# Mutating a helical minibinder against a carboxypeptidase-like regulatory domain

The site posed a problem of mixed chemistry: its strands and loops placed greasy side chains beside charges and exposed backbone. A binder had to cover the nonpolar patches without stranding polar groups away from water. The target was a carboxypeptidase-like regulatory domain-containing protein from Bacteroidota, and the binder was an 81-residue minibinder with three helices.

Target sequence: MKKRIATLILLATVYSVSLLAGNETKNSGPESAASSTLSMVVKDKLTGEPLAGVLITIGEIGAKAYTNLDGTCQMYNIPAGKYNISTSYVSYTEKILKEIKVSAGEPASIEIDLTPAR

Starting binder: SEELKKELKILRKLAAIHHKIYKELIRIFQENGYLEVGERNYAPNAPPEVKEKWEILDSEHDILMYIDKQIAEVEEKIANQ

Predicted complex (target, then binder):
């Protein structure tokens, strides 16, 4: 009982501090000030054909998207940082793009070329 | 072996059926705006029912990946004959 109450108080305290920081005039929210949009296009490496239905995952933040019929997708509000981007598509070799840097306020465009597995 | 070749034929038919279903799901999701779903990172106000629809798409993706893995295993066995 006391440990659960202490945990809830700690979480509320952290939340309250974030609210106070948000009311300050510093203009820096840790989450909202440090994000960007990541745009991706996925194509067959040999033919250049756009690939629809490719699953793109960024495990560090739980982000997940499927490419549309034009082979494209956009992920919004990605916190600044370095990420490993995983791709998964039927009959294609999985590809992991390592150490992709996302900078605050700088939209990024990435072309991903996948090789058929067979 | 003839049994492996028959199994491969069946698996390829299953893959074709599910690939067609999957591509149609992608089309429907795109038309309805469901492909922009991400809970926290790119669609912060997505309706809860869109999350349920994503489970359908995830399932077909997983089924396709599973069938494709089975095909690769049978192809390897045939190649090692």
């Amino acid at each position: 009982m006391k440990k659960r109450i202490a945990t809830l108080i700690l979480l509320a305290t952290v939340y309250s501090v974030s609210l106070l920081a948000g009311n300050e005039t510093k203009n820096s929210g840790p989450e909202s000030a440090a994000s960007s949009t990541l745009s991706m296009v996925v194509k067959d490496k040999l033919t250049g054909e756009p690939l629809a239905g490719v699953l793109i995952t960024i495990g560090e933040i739980g982000a997940k998207a499927y490419t549309n019929l034009d082979g494209t997708c956009q992920m919004y509000n990605i916190p600044a940082g370095k990420y490993n981007i995983s791709t998964s598509y039927v009959s294609y070799t999985e590809k992991i793009l390592k150490e992709i840097k996302v900078s605050a306020g700088e939209p990024a465009s990435i072309e991903i070329d996948l090789t058929p597995a067979r | 072996s003839e049994e492996l070749k028959k199994e491969l034929k069946i698996l390829r038919k299953l893959a074709a059926i599910h690939h067609k279903i999957y591509k149609e799901l992608i089309r429907i999701f795109q038309e309805n705006g469901y492909l922009e779903v991400g809970e926290r990172n790119y669609a912060p106000n997505a309706p809860p029912e869109v999350k349920e629809k994503w489970e359908i798409l995830d399932s077909e993706h997983d089924i396709l990946m599973y069938i494709d893995k089975q095909i690769a295993e049978v192809e390897e066995k045939i190649a090692n004959q």

All structures and binding changes came from computer prediction, and none was measured at the bench. Each mutant was built on and compared with the reference, the best design so far. All mutations were in the binder.

## Tyrosine 22 to asparagine, leucine 64 to glutamine, methionine 65 to arginine

Tyr22, in helix 1, hydrogen-bonded to the backbone of target Gly53 and lay against Gly53 and Tyr66. In helix 3, Leu64 touched target Val90, and Met65 touched Tyr89 and Val90.

The mutant was predicted to bind the target worse. The binder shifted, and although Gln64 still met target Val90, Asn22 and Arg65 only grazed the surface. Polar replacements probably suited these nonpolar contacts poorly, but their effects could not be separated.

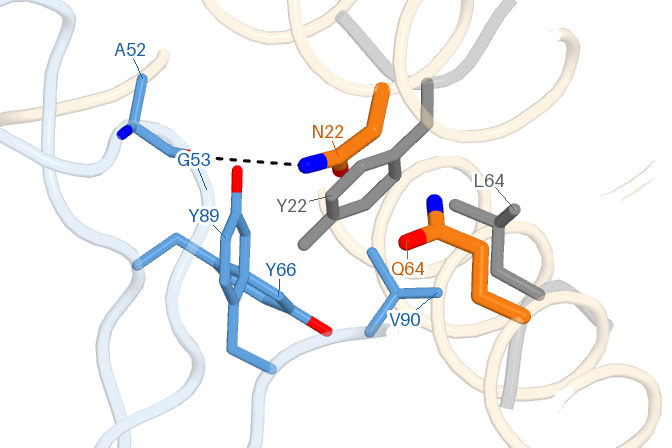
Tyrosine 22 to asparagine and leucine 64 to glutamine near target Gly53, Tyr66 and Val90, with old side chains gray, new ones orange and target residues blue. Here and below, any dashes link polar atoms that lie close in one sampled model; only those that persist from model to model count as bonds in the text.

## Tyrosine 42 to leucine

Tyr42, in the loop after helix 2, rested on target Lys64 and Met75. After the mutation, the binder was expected to bind about as before. Leu42 found no lasting contact in the shifted pose, suggesting that the ring had contributed little.

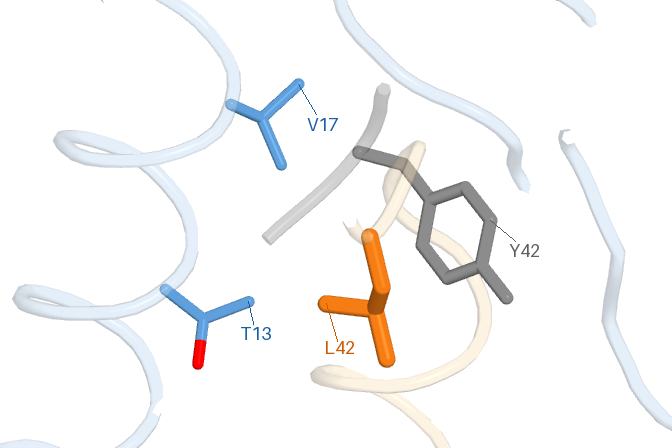
Tyrosine 42 to leucine near target Thr13 and Val17, with the old binder overlaid on the new pose.

## Isoleucine 26 to glutamine

Ile26, in helix 1, sat against target Gly53, Asn68 and Leu69. Predicted binding was severely impaired. The binder moved, and Gln26 hydrogen-bonded to the backbone of target Gly53 but lost the packing. That bond apparently could not replace a branched hydrocarbon's fit.

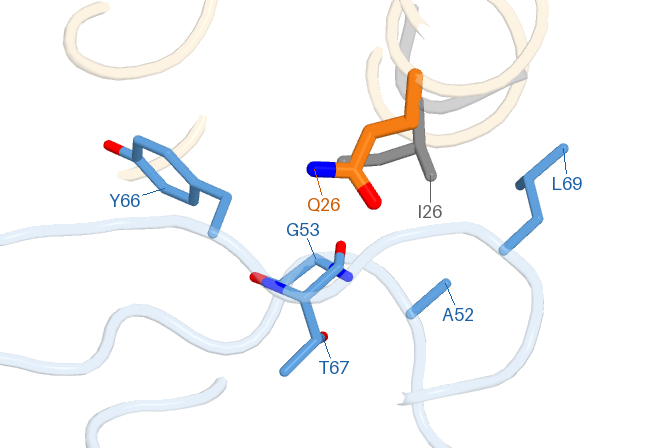
Isoleucine 26 to glutamine near target Gly53 and Leu69, with the old binder overlaid on the new pose.

## Leucine 57 to arginine, glutamate 75 to glutamine

In helix 3, Leu57 leaned on target Tyr66, and Glu75 formed a salt bridge with target Arg118. The pair appeared highly detrimental to predicted binding. No reliable pose emerged, so either the new charge beside the ring or the neutralized acid could have been responsible.

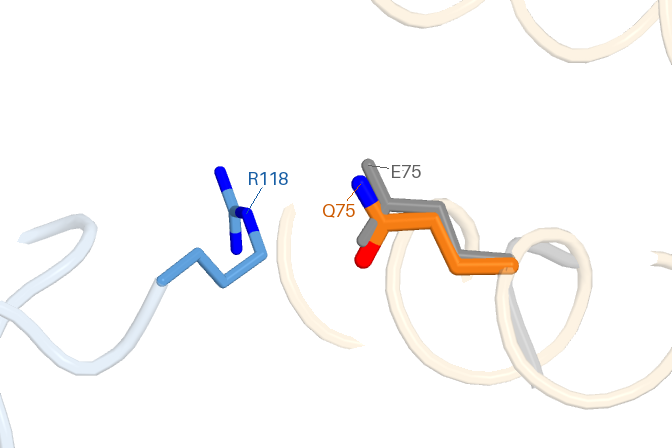
Glutamate 75 to glutamine near target Arg118, with the mutant overlaid on the earlier pose.

## Leucine 57 to tryptophan, aspartate 68 to glutamate

Leu57 covered target Tyr66. Further along helix 3, Asp68 touched target Val90 and Ser91, hydrogen-bonded to the serine's backbone and side chain, and paired with Arg118.

With these mutations, the binder was predicted to bind far more loosely, and it could not be placed with confidence. Both preserved the general chemistry while adding size, which may have spoiled a close fit.

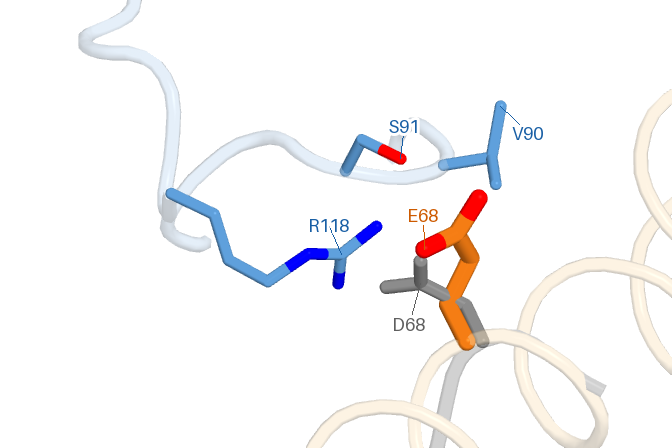
Aspartate 68 to glutamate near target Val90, Ser91 and Arg118, with the mutant overlaid on the earlier pose.

## Leucine 57 to aspartate, aspartate 58 to serine, aspartate 68 to asparagine

Between Leu57 and Asp68 in helix 3, Asp58 formed a salt bridge with target Lys64 and a hydrogen bond with Tyr66, the ring that Leu57 touched. Asp68 engaged target Ser91 and Arg118.

This mutant was predicted to bind much worse, again without a dependable pose. Losing the acids' charges plausibly mattered. However, all three mutants that failed to settle had also replaced Leu57, leaving the cause unresolved.

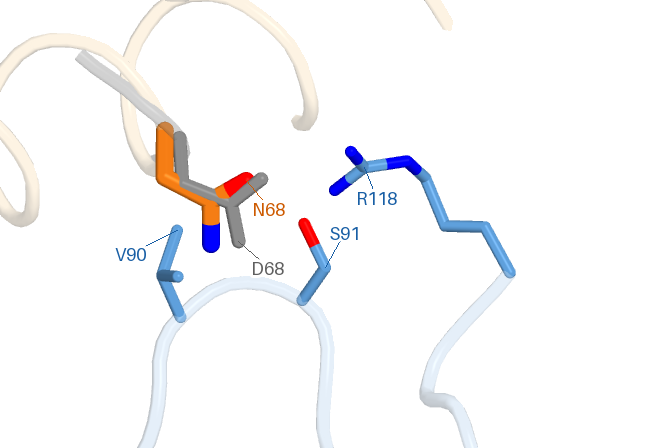
Aspartate 68 to asparagine near target Val90, Ser91 and Arg118, with the mutant overlaid on the earlier pose.

## Asparagine 41 to tryptophan, tyrosine 42 to leucine

In the binder's loop, Asn41 brushed target Ile61, Ala63 and their neighbors, while Tyr42 met Lys64 and Met75. After both mutations, computed binding stayed about the same.

In a shifted pose, Trp41 spread over target Ile61, Ala63 and Tyr76 through Pro79, while Leu42 had no stable partner. The contacts did not explain why this added coverage brought no gain.

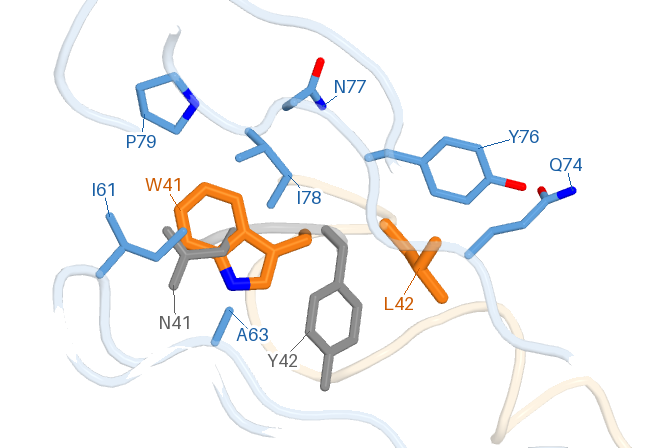
Asparagine 41 to tryptophan and tyrosine 42 to leucine near target Ile61, Tyr76 and Pro79, with the old binder overlaid on the new pose.

## Tyrosine 22 to phenylalanine, tyrosine 42 to isoleucine, tryptophan 54 to phenylalanine

Tyr22 contacted target Gly53 and Tyr66, and Tyr42 contacted Lys64 and Met75. Trp54, in helix 3, lay along target Lys64, Ala65 and Tyr66.

Predicted binding was essentially unchanged. The pose shifted, with Ile42 reaching target Ala63 and Phe54 just skimming Lys64. Phe22 lost the hydrogen bond but kept the packing, suggesting that the ring mattered more than its hydroxyl.

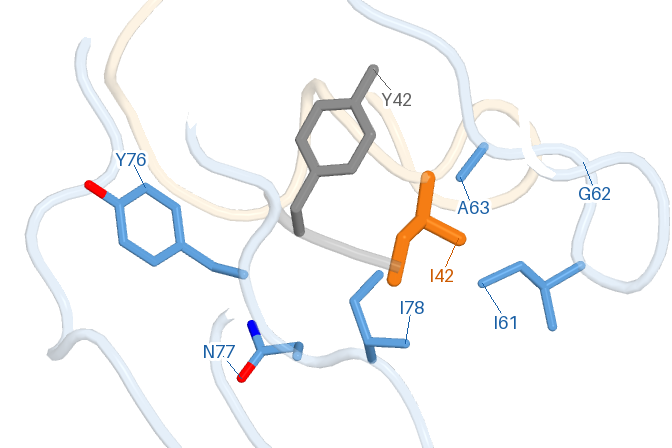
Tyrosine 42 to isoleucine near target Ile61, Ala63 and Ile78, with the old binder overlaid on the new pose.

## Tyrosine 42 to proline, tryptophan 54 to phenylalanine, methionine 65 to lysine

Tyr42 and Trp54 both touched target Lys64, while Met65 covered Tyr89 and Val90. The combination appeared strongly detrimental to modelled binding.

The binder moved, Pro42 and Phe54 lacked consistent contacts, and Lys65 only brushed the region around target Tyr89. Since Phe54 had been tolerated in the preceding mutant, the likelier causes were proline constraining the loop or lysine bringing charge to a nonpolar patch.

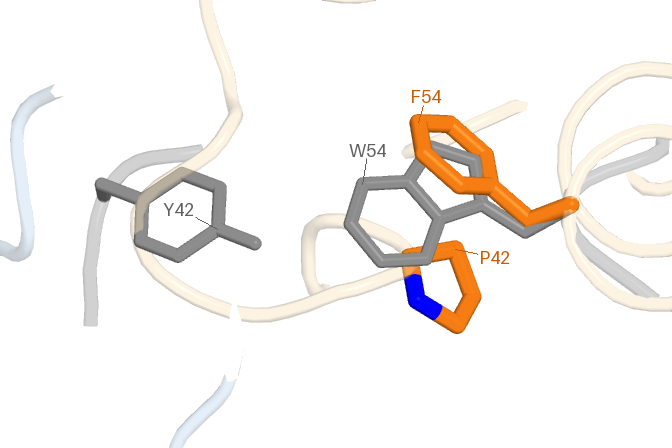
Tyrosine 42 to proline and tryptophan 54 to phenylalanine, with the old binder overlaid on the new pose and no target residue close enough to draw.

## Alanine 15 to leucine, alanine 43 to phenylalanine, tryptophan 54 to phenylalanine

Neither Ala15 in helix 1 nor Ala43 in the loop had a persistent target contact. Trp54 spanned target Lys64 through Tyr66. With these mutations, the binder was predicted to bind more tightly, and all three entered the reference.

In the adjusted pose, Leu15 grazed target Val90, Phe43 settled on Ala63 and Lys64, and Phe54 met Tyr66. Binder His19 gained a hydrogen bond to target Tyr89, and binder His61 gained one to the Ser88 backbone. Extra nonpolar coverage and better seating may both have helped, but no single mutation could be credited.

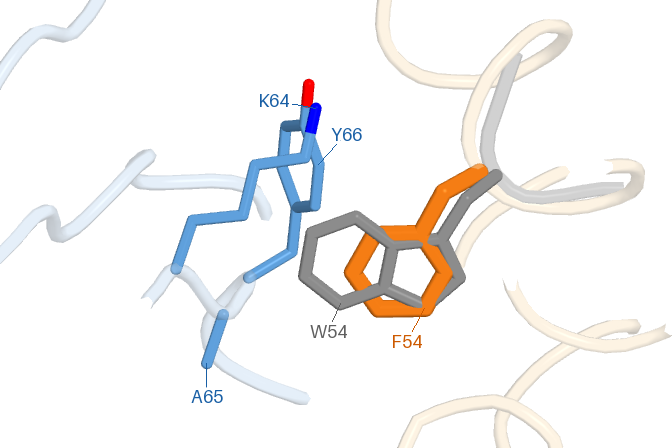
Tryptophan 54 to phenylalanine near target Lys64, Ala65 and Tyr66, with the old binder overlaid on the new pose.

## Histidine 61 to glutamine, leucine 64 to tyrosine

His61, in helix 3, lay on target Leu55 and Tyr66 and hydrogen-bonded to the backbone and side chain of Ser88. Leu64 touched target Val90. The mutant was predicted to bind far worse.

Gln61 kept target Leu55 and the backbone bond but lost Tyr66 and the serine side chain. Tyr64 still met target Val90, while binder His19 lost its bond to Tyr89. Histidine's combination of a flat ring and polar nitrogens may have been hard to replace, though tyrosine's bulk could also have contributed.

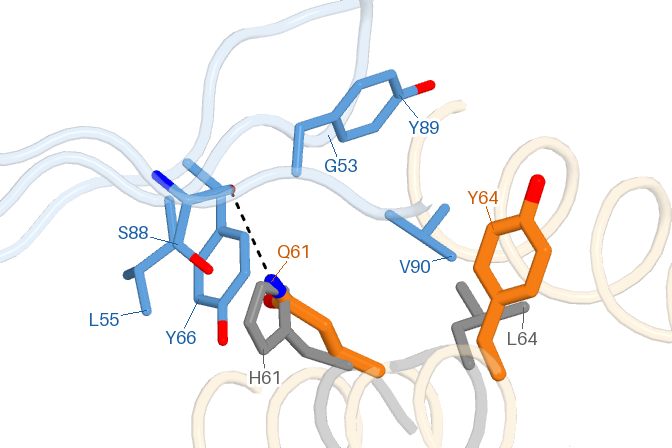
Histidine 61 to glutamine and leucine 64 to tyrosine near target Leu55, Tyr66, Ser88 and Val90.

## Tyrosine 42 to leucine, alongside Phe43

In the current reference, Tyr42 rested on target Ile61 and Ile78. After the mutation, the binder was expected to bind tighter, and Leu42 was carried forward.

Leu42 contacted target Ala63, while binder Lys23 reached Ala52 and binder Glu7 paired with Arg4. The same mutation had been neutral earlier, so its benefit probably depended on the intervening changes, perhaps because a smaller side chain fitted better beside Phe43.

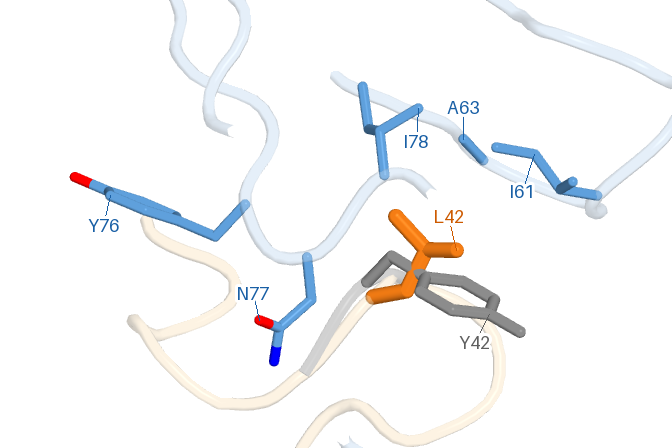
Tyrosine 42 to leucine near target Ile61, Ala63 and Ile78, with the old binder overlaid on the new pose.

## Histidine 18 to phenylalanine

His18, in helix 1, touched target Ala12. Computed binding was effectively unchanged, and the reference stood. Phe18 kept that contact, while binder Tyr22 lost touch with target Tyr66. Either ring seemed adequate against a small methyl group.

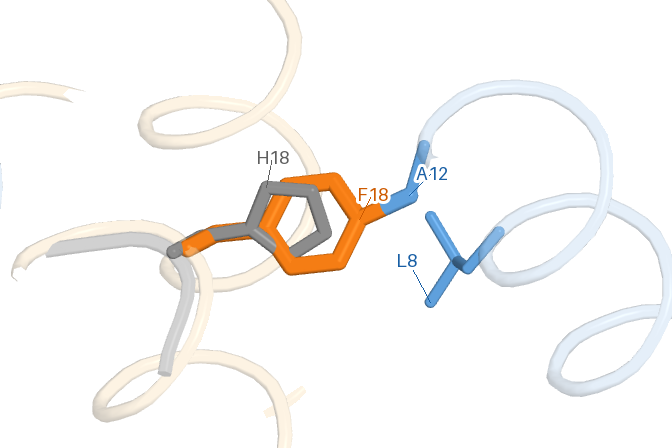
Histidine 18 to phenylalanine near target Leu8 and Ala12.

## Leucine 11 to isoleucine

Leu11, in helix 1, lightly touched target Arg4, Ile5 and Leu8. The mutation appeared inconsequential for predicted binding and was not kept. Ile11 rested against target Leu8, and this peripheral contact seemed indifferent to side-chain branching.

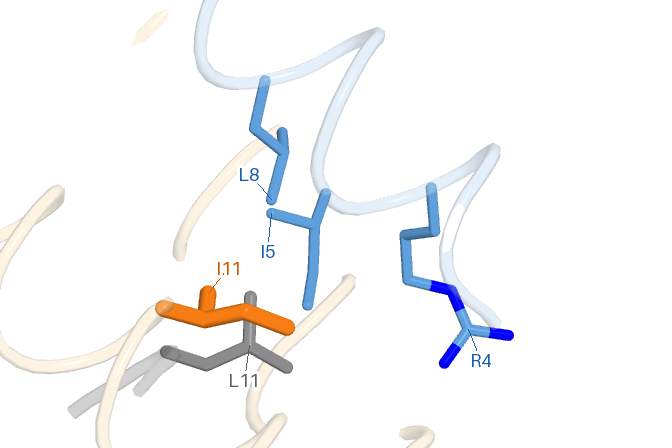
Leucine 11 to isoleucine near target Arg4, Ile5 and Leu8.

## Glycine 38 to methionine, glutamine 70 to lysine

Gly38, in helix 2, had no regular target partner. Gln70, in helix 3, touched and hydrogen-bonded to target Arg4. With both mutations, the binder was predicted to bind more tightly, and it became the reference.

Met38 only grazed target Tyr66, and Lys70 made no lasting contact. The pose changed, however: binder Leu42 gained a backbone-to-backbone hydrogen bond with target Lys64 and packing on Met75, and binder Phe43 traded Lys64 for Ile61. Binder contacts with target Arg4 and Ile5 fell away. The benefit was probably indirect, perhaps from methionine steadying helix 2 or lysine disfavoring the approach to Arg4.

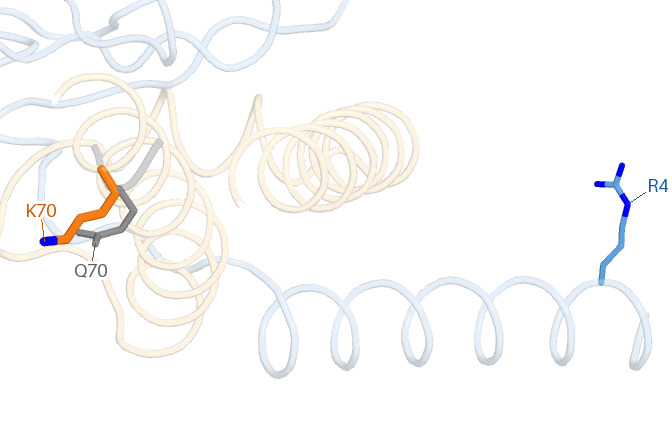
Glutamine 70 to lysine near target Arg4.

## Histidine 19 to methionine, isoleucine 26 to serine

In helix 1, His19 hydrogen-bonded to target Tyr89, and Ile26 sat against Gly53, Asn68 and Leu69. The mutant was predicted to bind much worse.

Met19 moved onto target Val90, Ser26 scarcely reached Gly53 and Leu69, and the shifted binder lost backbone bonds to target Lys64 and Tyr76. As with glutamine earlier, a polar residue at position 26 probably sacrificed important packing, although the loss of His19 may have added to the damage.

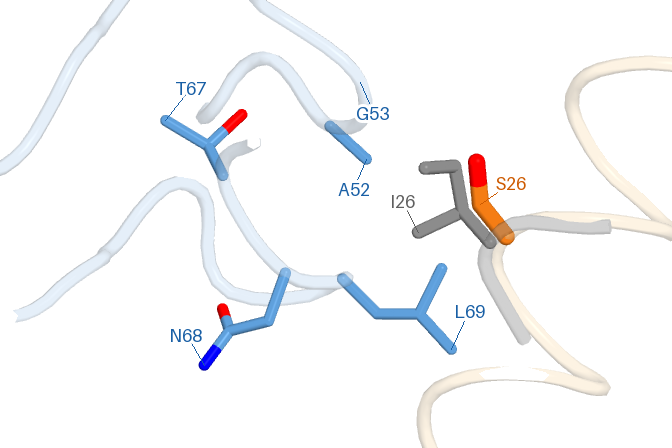
Isoleucine 26 to serine near target Gly53, Asn68 and Leu69.

## Glutamate 49 to histidine

Glu49, in helix 3, made only glancing contact with target Asn23. After the mutation, the binder was expected to bind as before, and the reference stood. His49 had no steady partner, consistent with a position at the interface's margin.

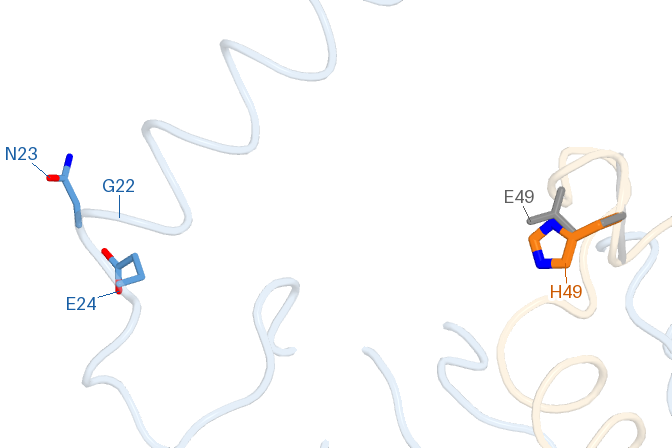
Glutamate 49 to histidine near target Gly22, Asn23 and Glu24.

## What the target favored

The best design carried Leu15, Met38, Leu42, Phe43, Phe54 and Lys70. It was predicted to bind far better than the starting binder, with a confidently modelled interface.

Final binder: SEELKKELKILRKLLAIHHKIYKELIRIFQENGYLEVMERNLFPNAPPEVKEKFEILDSEHDILMYIDKKIAEVEEKIANQ

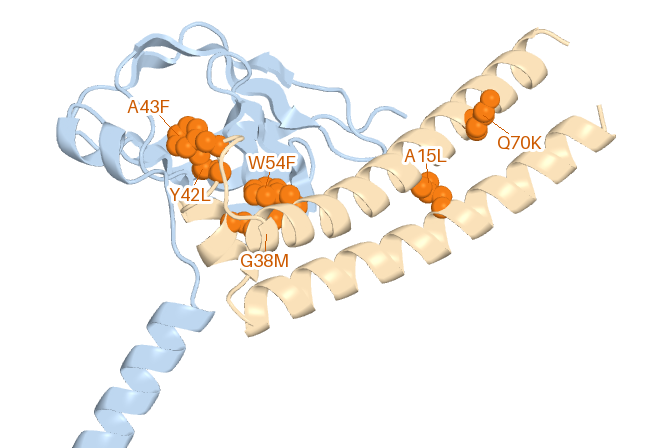
The final complex, with the target pale blue, the binder pale orange and side chains that differ from the start as orange spheres.

In helix 1, the predictions favored hydrophobic Ile26 against target Gly53, Asn68 and Leu69, the clearest preference isolated by one mutation. They also favored an aromatic ring at position 22, beside target Gly53 and Tyr66.

In helix 3, the favored designs surrounded target Tyr66 with Phe54, Leu57 and His61, and covered Val90 with nonpolar Leu64 and Met65. Short acids completed that face, with Asp58 pairing with target Lys64 and Asp68 hydrogen-bonding to Ser91. These preferences were less certain because they came from combined mutations.

In the loop, the predictions favored nonpolar Leu42 and Phe43 over target Ile61, Ala63 and Met75, with the backbones of binder Glu39 and Leu42 bonded to target Tyr76 and Lys64. They disfavored designs with polar residues at 26, positive charge at 65, or replacements for Leu57, His61 or Asp68. Added bulk alone did not reliably improve predicted binding, and the substitutions tried at 11, 18 and 49 made little difference.